Student: Which surface of FeoA, an iron transport protein from Sphingomonadales, does this minibinder cover?

Target: MRLSDLPLRKAAHISEIDWSSLGEAEAKRLRELGFDEGVAIEALHSGSFFSRDPIAFRVGRMTVAIRRAQASAIRVALA

Starting binder: SPNLVSIFIESPDREILEKVIKELASQGKLKRAIIMPQLDKDGDDLVALLIKEKLDEAVKEVLRKYGFKVEDQ

Predicted structure:
Amino acid sequence: MRLSDLPLRKAAHISEIDWSSLGEAEAKRLRELGFDEGVAIEALHSGSFFSRDPIAFRVGRMTVAIRRAQASAIRVALA
Amino acid sequence: SPNLVSIFIESPDREILEKVIKELASQGKLKRAIIMPQLDKDGDDLVALLIKEKLDEAVKEVLRKYGFKVEDQ
């Protein structure tokens, strides 16, 4: 399933990242933030000031917000 | 049942988010607040502030004061 569709508070791990769908700078920053295959991930919060576009994730030991479009480039498998 | 919402605001300037935190704290709000890195679509870093709160007029006024656009309902 896509990370953008992962229900809140469901434990998962990253199974695949479609790096080619992301800009080079975006991909570099996602790697630096700890997004990689096999990494544990959980959706903590979704919502925005006026939309649900950004999503907060626990990625390994970090809490990071990314946009829904970025999350849609990432696939996960449930734990 | 109160209408709590997830208020996500972002800025390249962490100081602005800290001022929002301070002002909302002075009103007895901020029971749940998280500040975290956020990725811009262009790869630039932003900082995000997440608050679970009622989006009442007092909160909206603080957000507008610091330049965040707030929808009227």

Tutor: It covers a strand around the target's Ala65, the neighboring helix bearing Arg29 and Leu30, and a loop carrying Phe49. The binder's second strand pairs with Ala65 through the backbone of Pro37 and Leu39, while its first strand reaches the loop. All structures and binding outcomes here are predictions from modeled complexes, not measurements. Each trial mutates the template, meaning the best design so far.

Student: What happens with I7V/L55P?

Tutor: Predicted binding is weaker. In the template, the binder's Ile7 rests against the target's Phe49, while its loop residue Leu55 has no steady contact. The variant has no reliable pose, so neither mutation can be singled out.

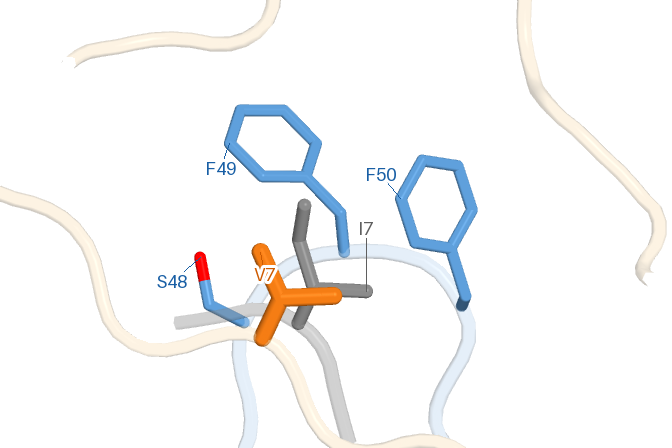
I7V near the target's Ser48, Phe49 and Phe50, with the old side chain gray, the new one orange and target residues blue. The close-ups each come from a single predicted structure, whose polar contacts are dashed; the text counts only contacts that most of the models share.

Student: And K69D?

Tutor: Predicted binding is about the same. The binder's Lys69, in a loop, grazes the target's Phe49 and Phe50; aspartate grazes only Phe50. The binder's Ile7 and Val70 also lose Phe49. Charge at this peripheral position seems to matter little.

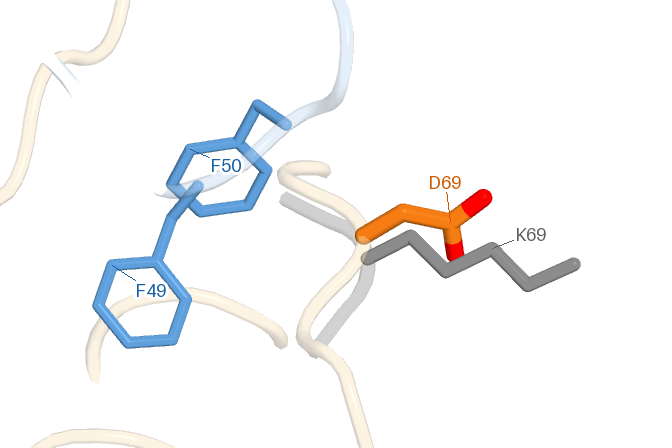
K69D beside the target's Phe49 and Phe50.

Student: What about P37T/K69E?

Tutor: That weakens predicted binding. The binder's Pro37 makes a backbone hydrogen bond with the target's Ala65. Threonine could in principle keep it, and another acidic residue was tolerated at 69, so the contacts leave this result unexplained. No convincing pose emerges.

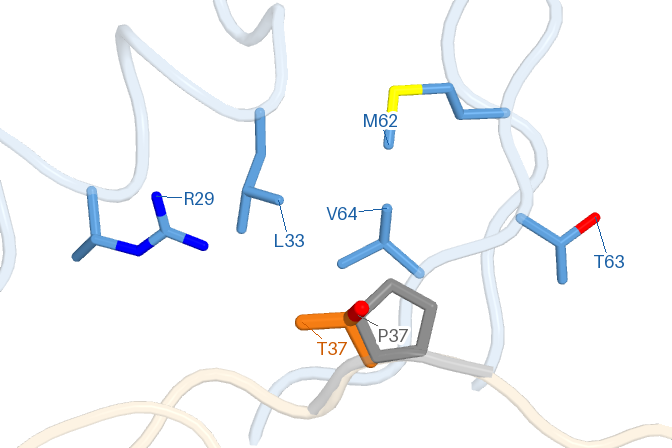
P37T near the target's Arg29, Leu33, Thr63 and Val64.

Student: How does L39P/E61K fare?

Tutor: Predicted binding is much weaker, and the pose is uncertain. The binder's Leu39 packs against the target's Arg29, Leu30 and Gln70 and bonds to Ala65. Proline lacks the backbone NH used in strand pairing, a possible cost, but the binder's helical Glu61, with no steady contact, changes too.

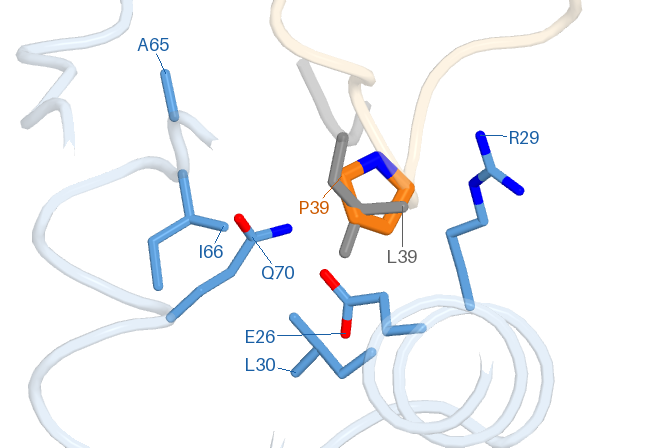
L39P near the target's Arg29, Leu30, Ala65 and Gln70.

Student: What does Q38E/K69F do?

Tutor: It makes predicted binding far weaker. The binder's Gln38 lies against the target's Ala65, where a charge might be costly to bury. With a ring also added at binder position 69 and no dependable pose, that remains a guess.

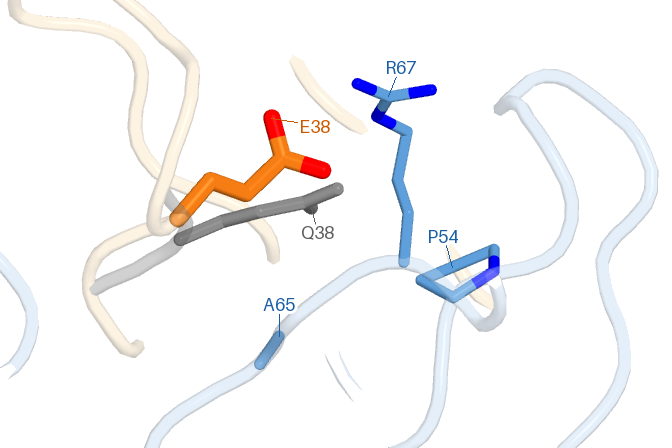
Q38E near the target's Pro54, Ala65 and Arg67.

Student: And P37E/L39P?

Tutor: Weaker predicted binding results. Both binder residues that pair with the target's Ala65 are replaced, which may disturb the strand edge, but the model settles on no pose that could show it.

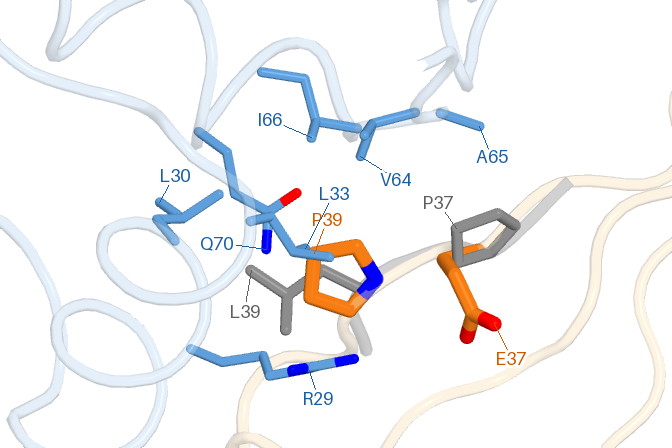
P37E/L39P near the target's Arg29, Val64, Ala65 and Ile66.

Student: What comes of F8L/L50R?

Tutor: Predicted binding hardly changes. The binder's Phe8 covers the target's Gly47, Pro54 and Ala56; leucine keeps Pro54 and reaches His45. On the binder's third strand, Arg50 retains leucine's contact with the target's His45 but nears the like-charged Arg9. The binder's Gln38 and Lys69 gain packing on the target's Pro54 and Phe50, respectively, so gains and losses may cancel.

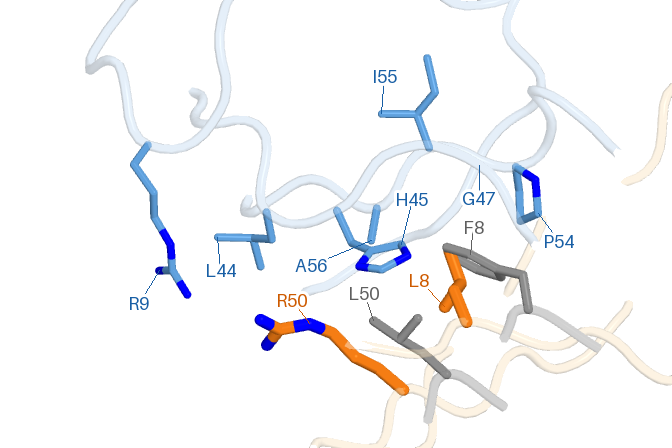
F8L/L50R near the target's Arg9, His45, Gly47 and Pro54.

Student: How about F8I/L39P?

Tutor: Predicted binding stays roughly level. In a shifted pose, the binder's Ile8 covers the target's His45, Ser46, Gly47 and Pro54. Binder Pro39 loses the Ala65 bond but packs against the target's Arg29, Leu33, Val64 and Ile66, with a backbone hydrogen bond to Gln70. The salt bridge from binder Asp45 to target Arg29 disappears. Proline can evidently fit here, perhaps because new packing offsets the lost bonds.

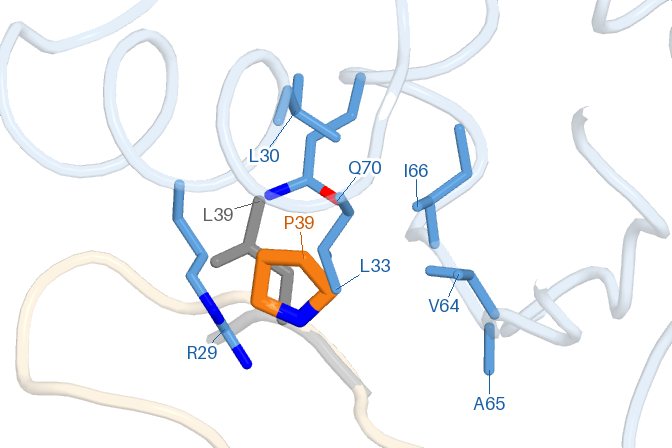
L39P among the target's Arg29, Leu33, Val64, Ile66 and Gln70.

Student: What about P37F/Q38F?

Tutor: Predicted binding becomes much weaker, with no trustworthy pose. Adjacent rings replace the binder residues that bond to and lie against the target's Ala65. They may crowd the paired strands, though their separate effects are unknown.

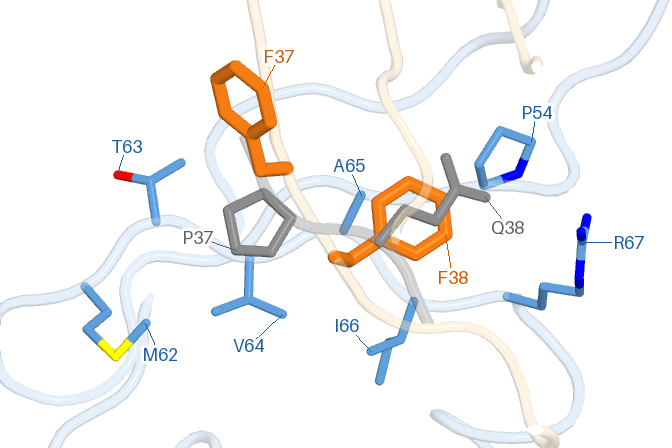
P37F/Q38F laid onto the template's pose, near the target's Pro54, Val64, Ala65 and Arg67.

Student: And F8E/K69R?

Tutor: The prediction is weaker binding, without a settled pose. Arginine preserves the charge at the binder's peripheral position 69. Glutamate is the likelier cause, since it puts a charge where the binder's Phe8 covered the target's nonpolar Pro54 and Ala56.

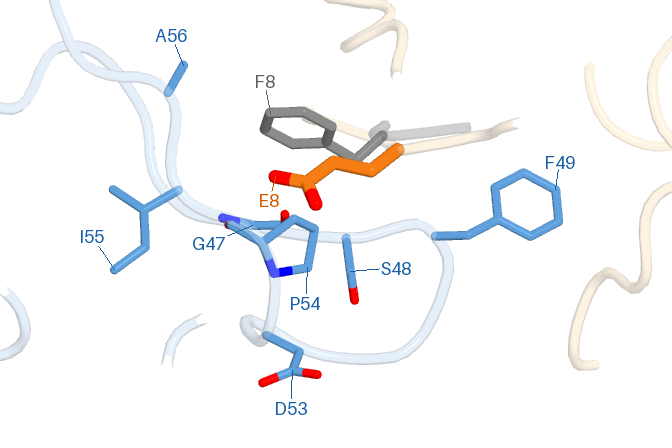
F8E laid onto the template's pose, near the target's Gly47, Pro54 and Ala56.

Student: What does F8R do alone?

Tutor: Predicted binding is far weaker. No reliable pose replaces the ring's packing on the target's Gly47, Pro54 and Ala56. Variants with leucine or isoleucine held level while those with either charge fell, suggesting that binder position 8 needs a hydrophobic side chain.

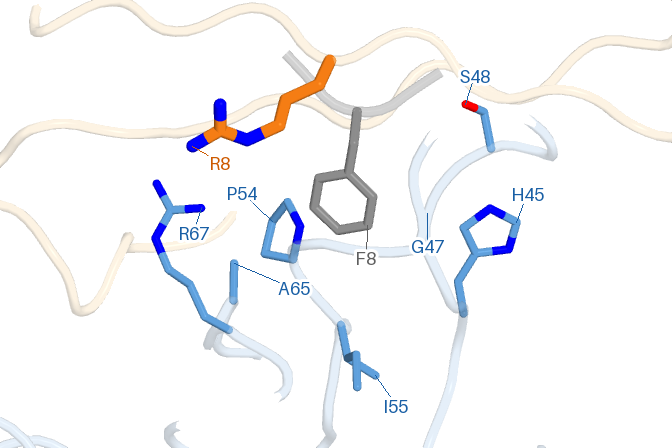
F8R near the target's His45, Gly47, Pro54 and Arg67.

Student: How does L39T/K69I turn out?

Tutor: It greatly weakens predicted binding and leaves the pose unresolved. Threonine is smaller and more polar than the binder's Leu39, so it may cover the target's Leu30 and the stem of Arg29 poorly. The change at binder position 69 could contribute too.

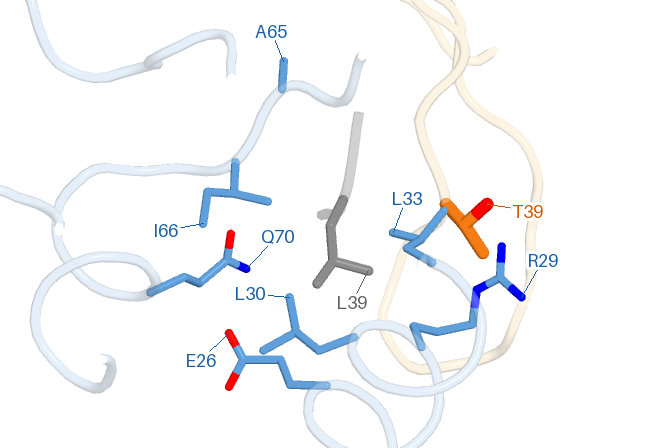
L39T laid onto the template's pose, near the target's Arg29, Leu30 and Gln70.

Student: And L39N/F68W?

Tutor: Again predicted binding is much weaker, with no clear pose. Asparagine brings a polar amide to the same greasy target patch. The binder's loop residue Phe68 has no steady target contact, but tryptophan there could affect the fold, so the cause is not isolated.

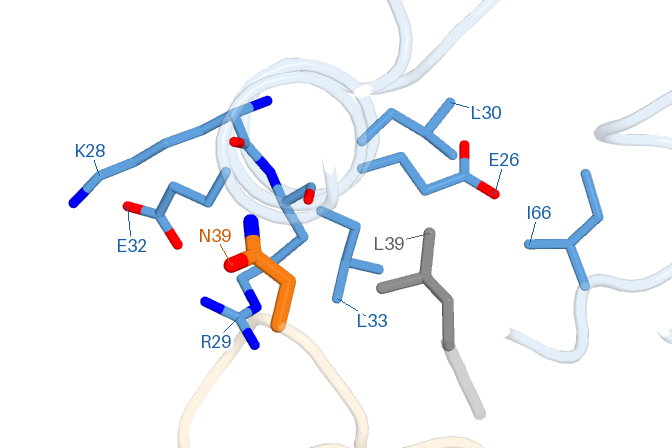
L39N laid onto the template's pose, near the target's Arg29, Leu30, Leu33 and Ile66.

Student: What happens with Q38L/L55P?

Tutor: Predicted binding is stronger, and this becomes the template. Where the binder's Gln38 touched only the target's Ala65, leucine also reaches Pro54 and Arg67. Binder Pro55 gains a contact that Leu55 lacked, with the target's Phe49. The pose shifts: binder Ser6 hydrogen-bonds to target Ser48, and binder Ile7 meets target Phe50. Some contacts go, including the salt bridge to the target's Arg29. Broader nonpolar packing plausibly explains the gain, but the credit belongs to the pair.

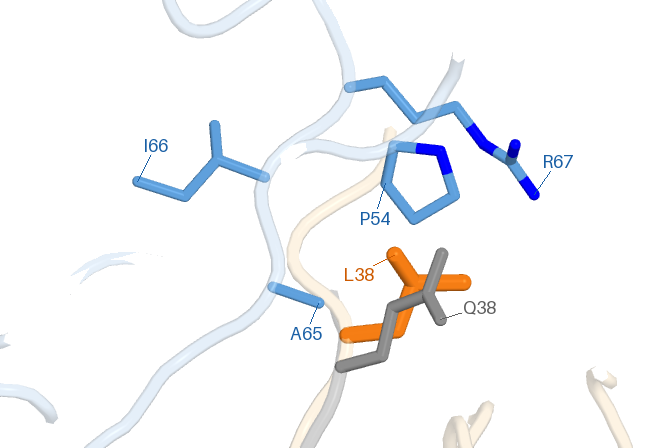
Q38L beside the target's Pro54, Ala65, Ile66 and Arg67.

Student: What about P37A/L39F?

Tutor: Predicted binding is far weaker than the new template's. The binder's Leu39 fits among the target's Arg29, Leu30, Ile66 and Gln70. A ring may be too bulky there, or alanine may loosen the binder's strand at 37; without a credible pose, these cannot be separated.

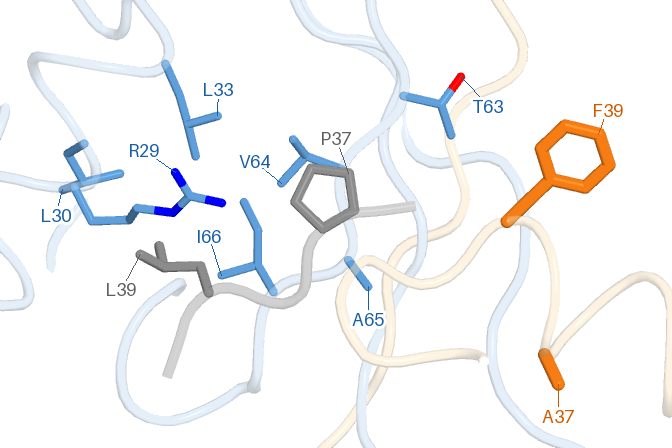
P37A/L39F laid onto the template's pose, near the target's Arg29, Leu30, Ala65 and Ile66.

Student: And I16V/M36F?

Tutor: This strengthens predicted binding, and both mutations are carried forward. Binder position 16, in the first helix, has no steady target contact before or after. On the pairing strand, Phe36 keeps methionine's contacts with the target's Ala56, Thr63 and Ala65 but drops Val64. The binder's Asp45 regains its salt bridge to target Arg29, and its Asp40 bonds to target Gln70, while some packing is lost elsewhere. A rigid ring may suit this patch, though the mutations are not tested apart.

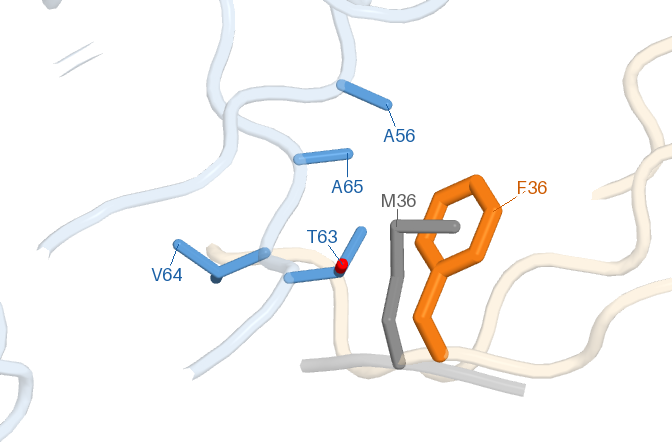
M36F against the target's Ala56, Thr63, Val64 and Ala65.

Student: What does I7V do alone?

Tutor: Predicted binding is stronger, so Val7 joins the template. Like isoleucine, it touches the target's Phe49 and Phe50. The binder's Ile9 now reaches Phe50 as its Glu71 loses that contact, so the smaller side chain may let the loop settle differently. I7V/L55P weakened predicted binding in the starting design, yet this template holds both, suggesting that their effect depends on the surrounding sequence.

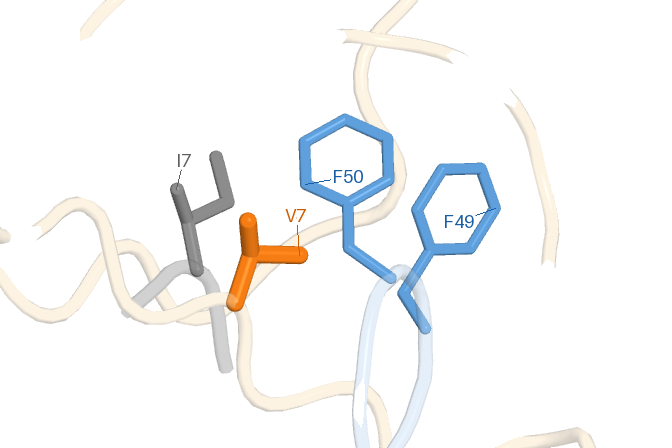
I7V beside the target's Phe49 and Phe50.

Student: How does P37T/L39P fare?

Tutor: Predicted binding is essentially unchanged, and the template stays. Binder Thr37 keeps the backbone bond to the target's Ala65 but loses proline's contact with Val64. Binder Pro39 gives up its Ala65 bond and the target's Leu30, keeps Arg29 and Leu33, and gains Ile66 and a backbone bond to Gln70. The binder's Asp40 loses its links to target Arg67 and Gln70. It looks like an even trade.

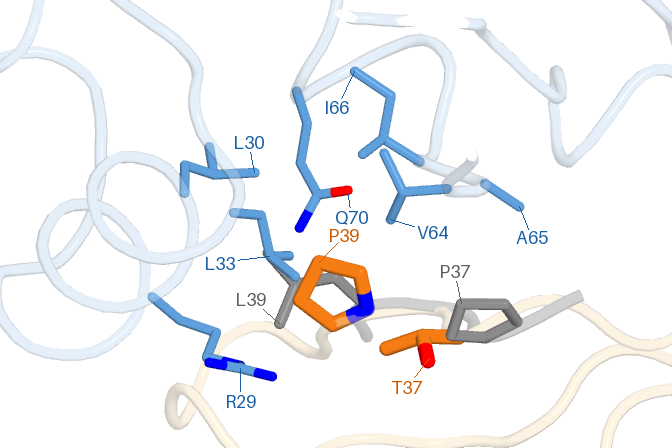
P37T/L39P near the target's Arg29, Leu33, Ala65, Ile66 and Gln70.

Student: Which design is best overall?

Tutor: The one carrying I7V/I16V/M36F/Q38L/L55P. Its modeled interface is confident, and its predicted binding is far stronger than the starting design's.

Final binder: SPNLVSVFIESPDREVLEKVIKELASQGKLKRAIIFPLLDKDGDDLVALLIKEKPDEAVKEVLRKYGFKVEDQ

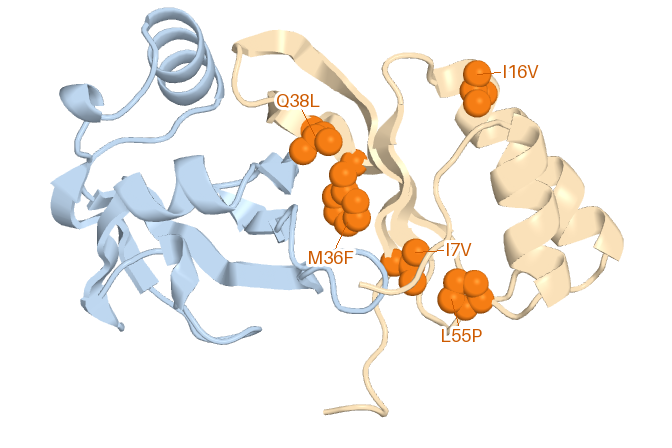
The whole final complex, with the target pale blue, the binder pale orange and side chains that differ from the start as orange spheres.

Student: So what does this target want from a binder?

Tutor: The predictions favor a strand that pairs with the target's Ala65 through binder positions 37 and 39 and carries nonpolar side chains. Phe36 covers the target's His45, Ala56 and Thr63; Leu38 covers Pro54, Ala65 and Ile66; and Leu39 covers Arg29, Leu30 and Leu33. Proline at 39 is tolerated in some combinations but never comes out ahead.

They also favor a hydrophobic residue at binder position 8, over the target's Gly47 and Pro54, and nonpolar partners for its Phe49 and Phe50, here including Val7, Ile9 and Pro55. At the edges, the binder's Ser6 bonds to target Ser48, its Glu10 and Asp40 pair with target Arg67, and its Asp45 pairs with target Arg29.

The clearest thing to avoid is a charge at binder position 8. The predictions also disfavor polar or aromatic residues at 39, glutamate at 38, and rings at both 37 and 38, although that evidence comes only from paired mutations.